The surface that this binder covers on the nitrogen fixation protein NifU from Mycoplasmatota is largely one face of a helix, where methionine, isoleucine and tyrosine side chains lie among charged and polar ones. A cysteine-bearing loop and parts of neighbouring helices complete the site.

The target sequence is: MHFNPNQAREIIMKHYMQPNNRENLDPNQETKTYFSNTCSDKLDLQLYWDGEILKDAKFQGNGCAIFVASTDIFLSLIQNKTKTEITELAKLFNKFVNQEELSQTKINQLENLWVFYNVKTHLNRVACATLTSNTFINEK

The starting design, a helical minibinder of 65 residues, is: QRYLSEDDKEFLKLVKKMFKTAMKRRGGRNPERNREEFIRKFRQFIEEFDDEDLEDYILEMLEEA

The two are predicted to dock like this:
Amino acid sequence: MHFNPNQAREIIMKHYMQPNNRENLDPNQETKTYFSNTCSDKLDLQLYWDGEILKDAKFQGNGCAIFVASTDIFLSLIQNKTKTEITELAKLFNKFVNQEELSQTKINQLENLWVFYNVKTHLNRVACATLTSNTFINEK
Amino acid sequence: QRYLSEDDKEFLKLVKKMFKTAMKRRGGRNPERNREEFIRKFRQFIEEFDDEDLEDYILEMLEEA
């Protein structure tokens, strides 16, 4: 994979400084709260489902720029997808940030998540990058 | 000036665009608060990416605007 660090920095900054999915949470909706085991990130997440299809997602929380940006990008990616599709994307993202070999077709499915390609080796921020996506893997 | 790469010029352009948007928050009625909030977030970002020279220049520019 060819990785453009300047383009990645710009995309991360945009989603950190001006996130699309970071909103005041609805007090009438259930909030799921998650904490990182390895850093101080806290995720407050509200999901709106129509059957198996995700129709909307809102988040709040505290954490590093990698946490905020990866959450915002991931929530945008999974809009209008089924629970199964979302779980598969989350698993694919785990493989990607751990630099497992993936076809270009699979990498394209991650859309803007490609910006986190070097978080393992350069920033040591894998836990920050995957906190939100991993919440969709642990569902039974 | 002549010591800014093309990538640095694009980064600066993006920061200026985001800053202009941030200053219009709350209808533009509290520019000091909007500036302080933007700078605080930007400082956190540059600490994580450790690109000090250009980003310190930008921070000084934003504090004076």
């Amino acid at each position: 994979m060819h990785f453009n660090p300047n383009q990645a920095r710009e995309i991360i900054m945009k989603h950190y400084m001006q996130p699309n999915n970071r909103e005041n949470l609805d007090p009438n909706q259930e909030t799921k709260t998650y904490f990182s085991n390895t850093c101080s990130d806290k995720l407050d997440l509200q999901l709106y489902w129509d059957g198996e299809i995700l129709k909307d997602a809102k988040f709040q929380g505290n954490g590093c720029a990698i946490f905020v940006a990866s959450t915002d990008i991931f929530l945008s990616l999974i809009q209008n997808k089924t629970k199964t599709e979302i779980t598969e994307l989350a698993k694919l993202f785990n493989k990607f940030v751990n630099q497992e070999e993936l076809s270009q077709t699979k990498i394209n499915q991650l859309e803007n998540l490609w910006v986190f390609y070097n978080v393992k080796t350069h920033l040591n921020r894998v836990a920050c990058a995957t906190l939100t996506s991993n919440t969709f893997i642990n569902e039974k | 000036q002549r010591y800014l790469s093309e990538d640095d010029k694009e980064f600066l352009k993006l920061v200026k665009k985001m800053f202009k948007t941030a200053m219009k928050r709350r209808g533009g009625r509290n520019p000091e608060r909007n500036r302080e909030e933007f700078i605080r977030k930007f400082r956190q970002f540059i600490e994580e990416f450790d690109d000090e020279d250009l980003e310190d220049y930008i921070l000084e520019m934003l504090e004076e605007a």

Every structure here is predicted, and every binding outcome is inferred from those predictions without any measurement.

At the start, the binder's first helix gathers Phe11, Leu14, Val15 and Met18 around target Met13. Its second helix runs past target Tyr16 towards Ala65, and Asp51 of its third pairs with target Arg9. Each design is made from the current lead, the best sequence so far, and all substitutions are in the binder.

The first design combines F11L and E48R. Binder Phe11 rests on target Arg9 and Met13, while Glu48 lies against target Cys64 and Ala65 and hydrogen-bonds to the Ala65 backbone. Judged against the starting design, the predicted hold is far looser. No reliable binding arrangement emerges, so new contacts cannot be read. Arginine's side chain cannot accept a hydrogen bond as glutamate's does, but losing the ring at position 11 may also matter.

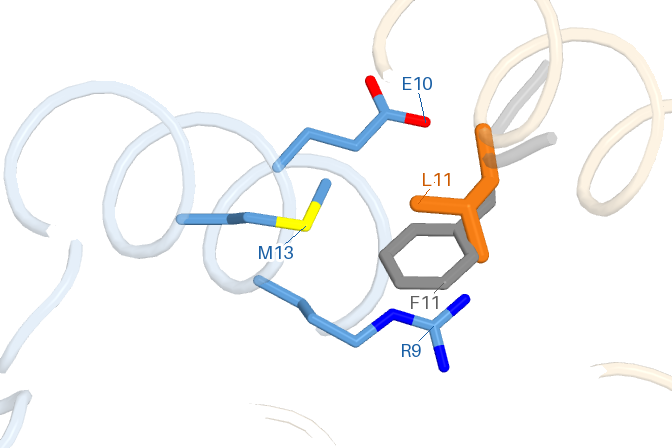
F11L beside target Arg9, Glu10 and Met13, with the old side chain gray, the new one orange and target residues blue. Dashes in these pictures mark polar contacts in a single prediction; only those that persist from model to model count as bonds in the text.

The next design carries M18Q, R43K, Q44K and I46L. Binder Met18 touches target Met13, Met17 and Gln18, and Gln44 hydrogen-bonds to target Tyr16 and the Gly63 backbone. Binder Arg43 and Ile46 make no lasting contact. The computed comparison with the starting design comes out worse. The new glutamine hydrogen-bonds to target Gln18 but leaves Met17, and Lys44 only grazes Tyr16. The lost bonds at position 44 are a plausible cost.

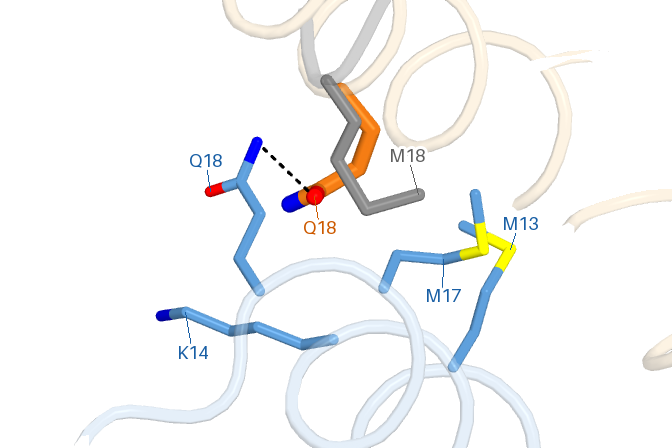
M18Q beside target Met13, Lys14, Met17 and Gln18.

L14F and A22W both enlarge side chains on the first helix, where Leu14 touches target Glu10 and Met13 and Ala22 has no regular partner. The pair leaves the modelled hold tighter, and this design becomes the current lead. Phe14 keeps the leucine's contacts and reaches target Lys14, Trp22 meets target Met17, and binder Asp8 gains a salt bridge to Arg9. Broader coverage of the target helix probably helps, though either ring could be responsible.

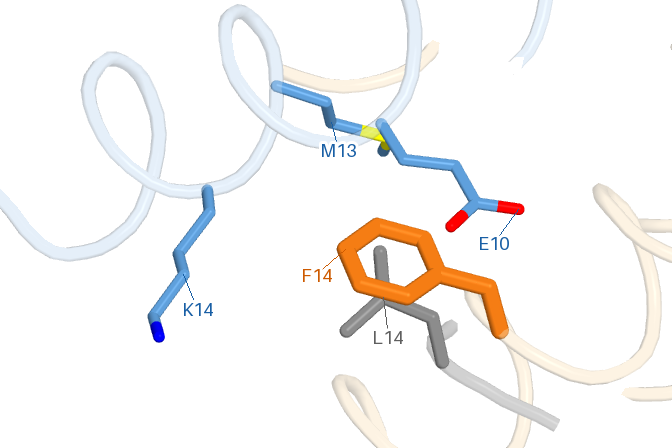
L14F beside target Glu10, Met13 and Lys14.

F14S, Q44S, F45V and F49V alter Phe14 and Gln44, with the partners just described, along with Phe45, which spans target Arg9, Ile12, Met13 and Tyr16, and Phe49, which covers target Ile12 and Ile66. Against the current lead, they are predicted to make a far poorer binder. Ser14 retains only target Glu10, Ser44 loses the glutamine's hydrogen bonds, and neither valine reaches Ile12. Together, the shorter side chains probably leave much of the nonpolar patch uncovered.

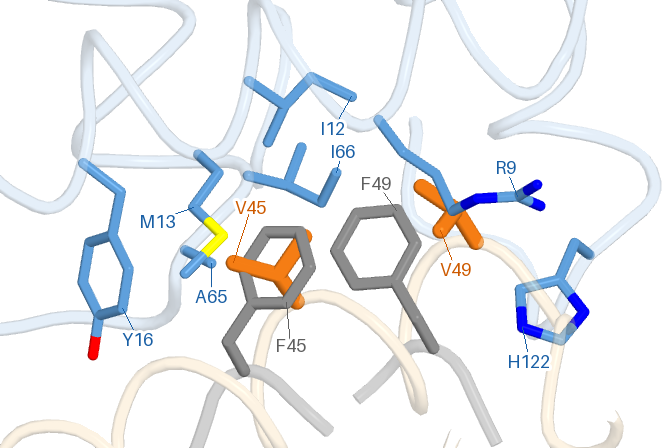
F45V and F49V among target Arg9, Ile12, Met13, Tyr16 and Ile66.

Another design pairs V15T with M18Q. Binder Val15 touches target Met13, and Met18 now lies against target Met13, Lys14 and Met17. The predicted effect on binding is to improve it, and both substitutions join the current lead. Thr15 stays on Met13, while binder Gln18 and Arg25 each hydrogen-bond to target Gln18. Polar groups may suit this edge of the site, although M18Q also appears in an earlier losing design and cannot take the credit alone.

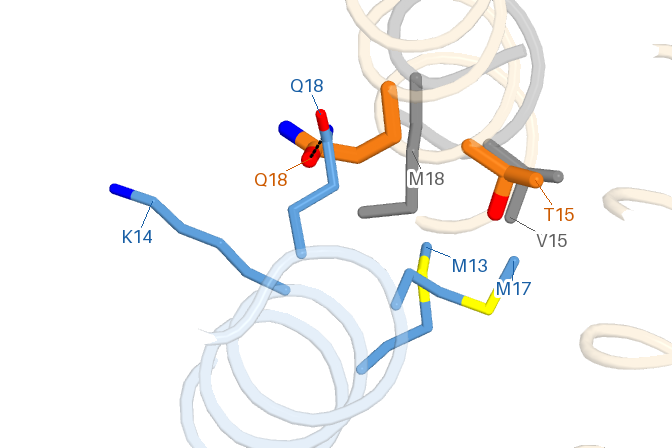
M18Q and V15T beside target Met13, Lys14, Met17 and Gln18.

F14W and F49L change the binder's ring over target Glu10, Met13 and Lys14 and its ring over Ile12, Ile66 and Leu123. In the predictions, this design performs far worse than the current lead. Trp14 keeps the same partners, but Leu49 retains only Leu123, and binder Gln18 loses its hydrogen bond. Uncovering the isoleucines is a likely cost, and the bulkier tryptophan may also disturb its neighbours.

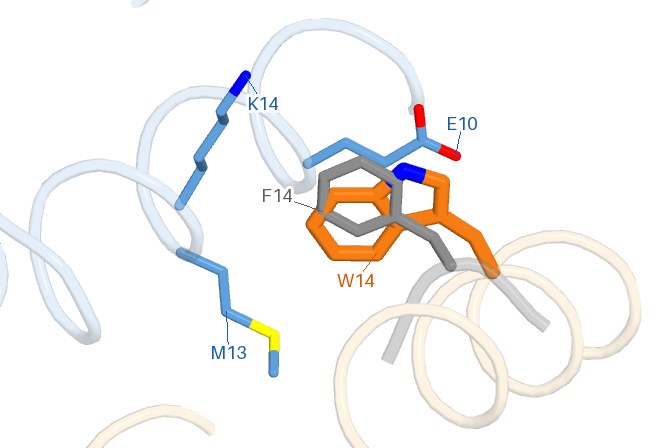
F14W beside target Glu10, Met13 and Lys14.

W22F and I58V replace binder Trp22, which rests on target Met17, and Ile58, a third-helix residue outside the interface. Judged against the current lead, the computed hold is neither appreciably firmer nor looser, so the lead stays. Phe22 only brushes target Met17 and Gln18, and binder Gln18 again loses its hydrogen bond. Neither that bond nor the tryptophan's packing seems essential.

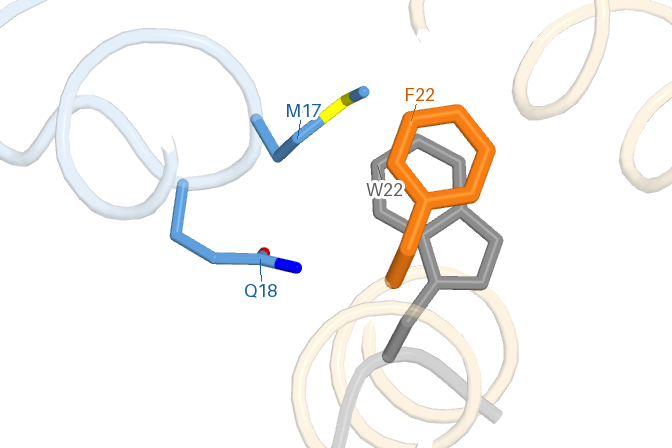
W22F beside target Met17 and Gln18.

F11Q, T21L, E48M and E63L come together. Binder Phe11 covers target Arg9, Glu10 and Met13, and Glu48 now supplements its backbone bond with a salt bridge to target Arg125. Binder Thr21 skims target Gln18, and Glu63 has no regular partner. Set beside the current lead, the prediction is far worse. Gln11 scarcely meets the target, and Met48 touches Cys64 and Ile66 without either polar interaction. Both losses plausibly contribute.

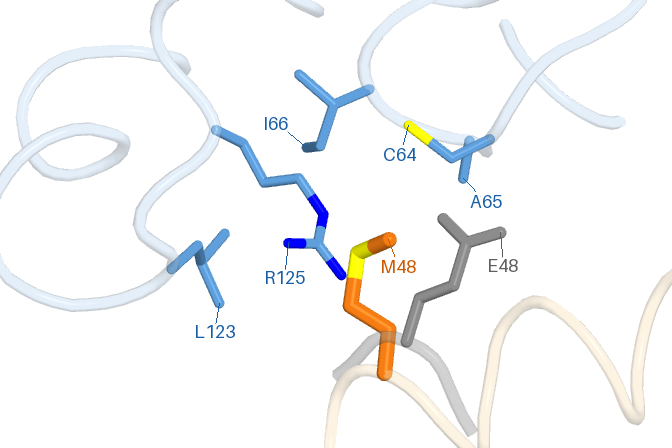
E48M among target Cys64, Ala65, Ile66, Leu123 and Arg125.

K41H and F49H introduce histidines into the second helix. Binder Lys41 lies along target Tyr16 and Met17, with a backbone hydrogen bond to Tyr16 and its charge near target Arg22; Phe49 covers Ile12, Ile66 and Leu123. The substitutions leave the expected hold looser than the current lead's. His41 keeps the lysine's packing and bonds to Tyr16, but His49 hardly reaches the isoleucines. A smaller, more polar ring probably suits that patch poorly.

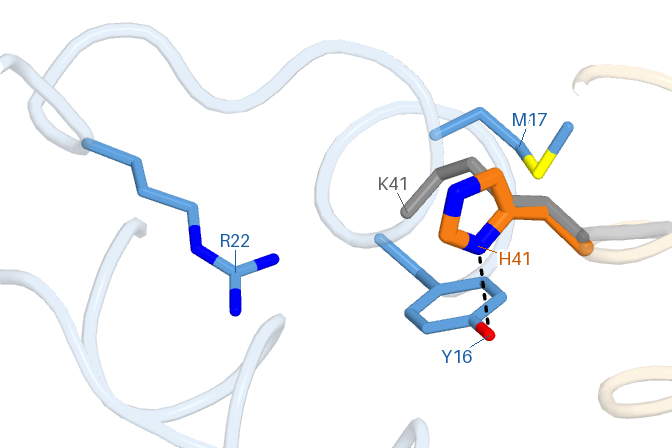
K41H beside target Tyr16, Met17 and Arg22.

K41Y and F42Y change the same lysine and its neighbour Phe42, which only grazes target Met17. Against the current lead, the result is predicted to be a poorer binder. Tyr41 preserves the contacts with Tyr16 and Met17, Tyr42 gains Met13, and binder Phe14 slips off target Lys14. These small shifts do not clearly explain the decline.

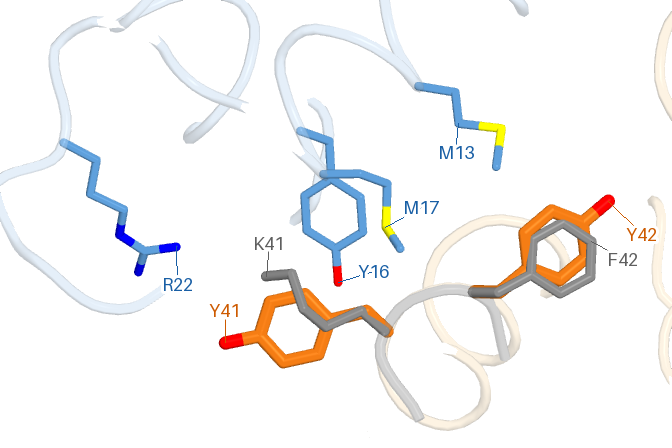
K41Y and F42Y beside target Met13, Tyr16, Met17 and Arg22.

F14L and T21L replace the binder's ring on target Glu10, Met13 and Lys14 and its threonine near target Gln18. What they do to modelled binding is reduce it. Leu21 now rests on target Gln18, but Leu14 falls short of Lys14, and binder Gln18 loses its hydrogen bond. Together with the earlier gain involving L14F, this suggests that phenylalanine fits position 14 better than leucine.

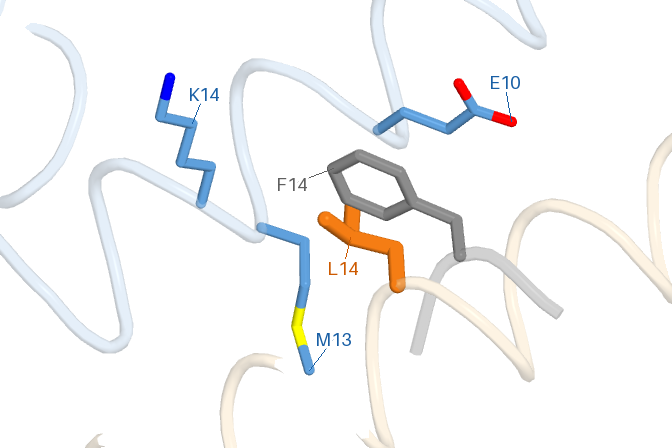
F14L beside target Glu10, Met13 and Lys14.

R25H and E48G alter binder Arg25, bonded to target Gln18, and Glu48, which engages Cys64, Ala65 and Arg125. This design is predicted to perform worse than the current lead. His25 keeps the hydrogen bond, whereas Gly48 loses the glutamate's interactions and Phe49 leaves Leu123. The missing carboxylate is the likelier cause, and glycine may also loosen the helix.

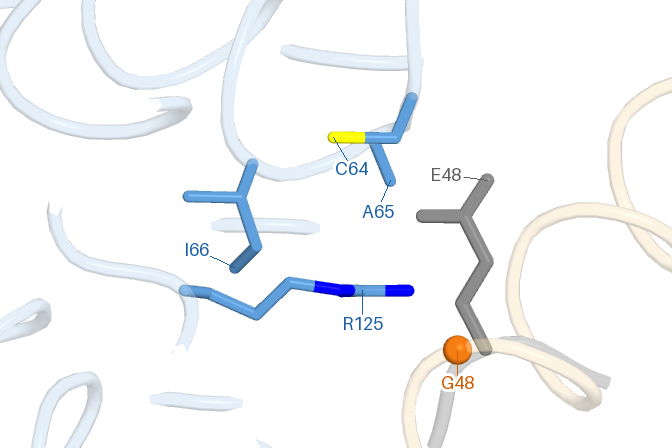
E48G among target Cys64, Ala65, Ile66 and Arg125.

E10P accompanies F45V. Binder Glu10 sits near the like charge of target Glu10, and Phe45 contacts target Arg9, Ile12, Met13, Tyr16 and Ala65. Judged against the current lead, the modelled hold is far looser. The binder has no dependable placement on the target. Proline may disrupt the first helix and valine may underfill the centre of the site, but the effects cannot be separated.

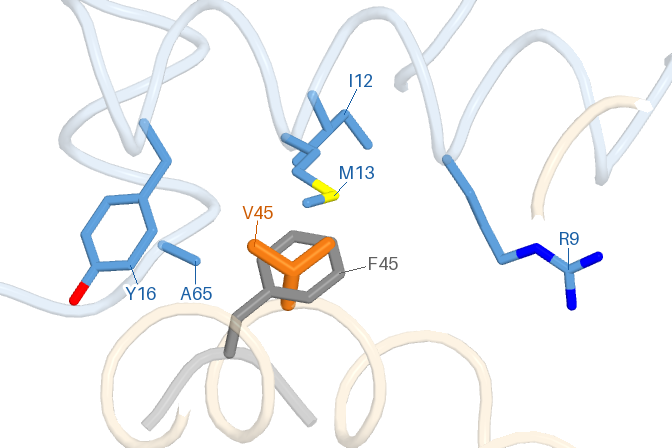
F45V among target Arg9, Ile12, Met13, Tyr16 and Ala65.

F42Y and E48K change the binder's ring bordering target Met17 and its glutamate bonded to Ala65 and Arg125. The computed comparison with the current lead comes out far worse. Tyr42 again meets Met13, while Lys48 merely brushes Leu123. A positive charge probably fits badly beside a backbone amide and an arginine, as the E48R design also suggests, though Tyr42 may share the blame.

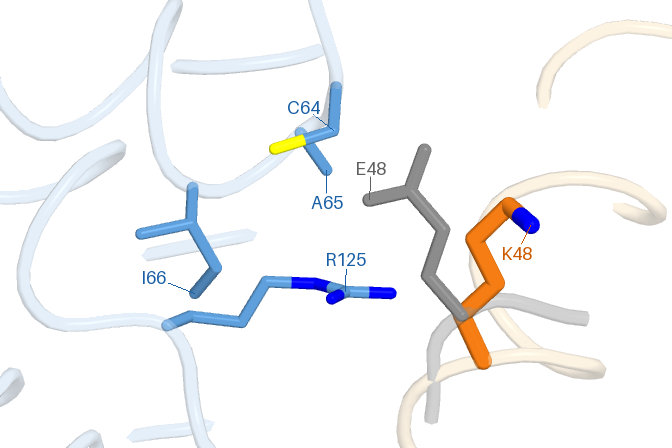
E48K among target Cys64, Ala65, Ile66 and Arg125.

T15V, R25H, Q44H and F45Y alter the binder's threonine on target Met13, its arginine bonded to target Gln18, its glutamine bonded to Tyr16 and Gly63, and its central ring. They leave the predicted hold far looser than the current lead's. Val15 stays on Met13, but neither histidine keeps the hydrogen bonds. Tyr45 bonds to the Arg9 backbone and loses Ile12 and Ala65, suggesting that accommodating its hydroxyl displaces the ring.

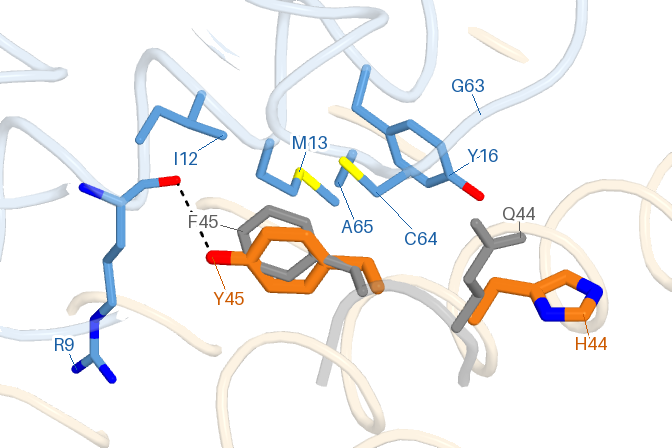
F45Y and Q44H among target Arg9, Ile12, Met13, Tyr16, Gly63 and Ala65.

E32R, F42A, I46L and E47K all lie on the binder's second helix. Phe42 grazes target Met17, and the others have no lasting target contact. Against the current lead, the substitutions are predicted to make a better binder, and all are kept. Ala42 remains marginal and the others stay out of contact. Binder Phe49 gains target Arg9, while binder Gln18 loses its hydrogen bond and its contact with Met13. These contacts do not explain the gain, which might reflect altered charge or helix packing.

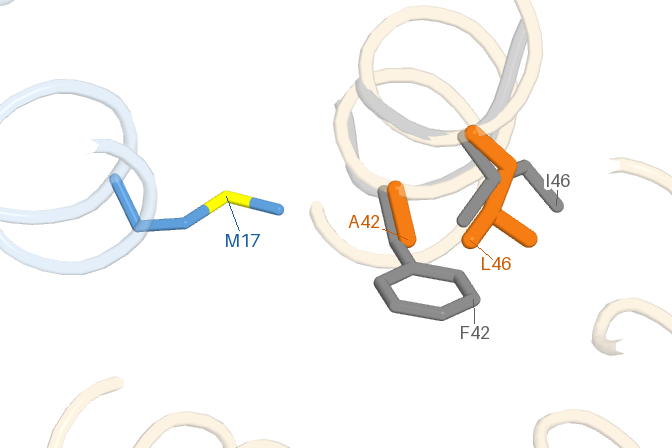
F42A and I46L with target Met17.

This design is the best overall, with predicted binding far better than at the start. It carries L14F, V15T, M18Q, A22W, E32R, F42A, I46L and E47K, and its sequence is: QRYLSEDDKEFLKFTKKQFKTWMKRRGGRNPRRNREEFIRKARQFLKEFDDEDLEDYILEMLEEA

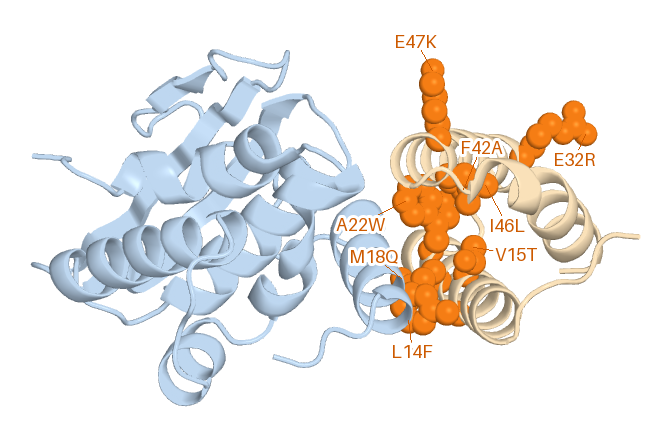
The final complex, with the target pale blue, the binder pale orange and side chains that differ from the start as orange spheres.

For this target, the predictions favor phenylalanines at binder positions 11, 14, 45 and 49, covering target Met13, Ile12, Tyr16, Ile66 and the nearby long side chains. They also favor specific polar partners around that core: Glu48 for the Ala65 backbone near Arg125, Gln44 for Tyr16, and aspartates at 8 and 51, never themselves varied, beside Arg9. Lys41 lies along Tyr16 and Met17, and designs with rings there bring no predicted benefit. Binder positions 15 and 18 accept threonine and glutamine, position 22 tolerates a smaller ring, and position 42 can be as small as alanine.

Because the substitutions come in groups, each preference remains an inference. Taken together, the predictions argue against shrinking the core phenylalanines or making them more polar, placing proline in the first helix, giving up the hydrogen bonding of Gln44, and removing or reversing the negative charge at position 48.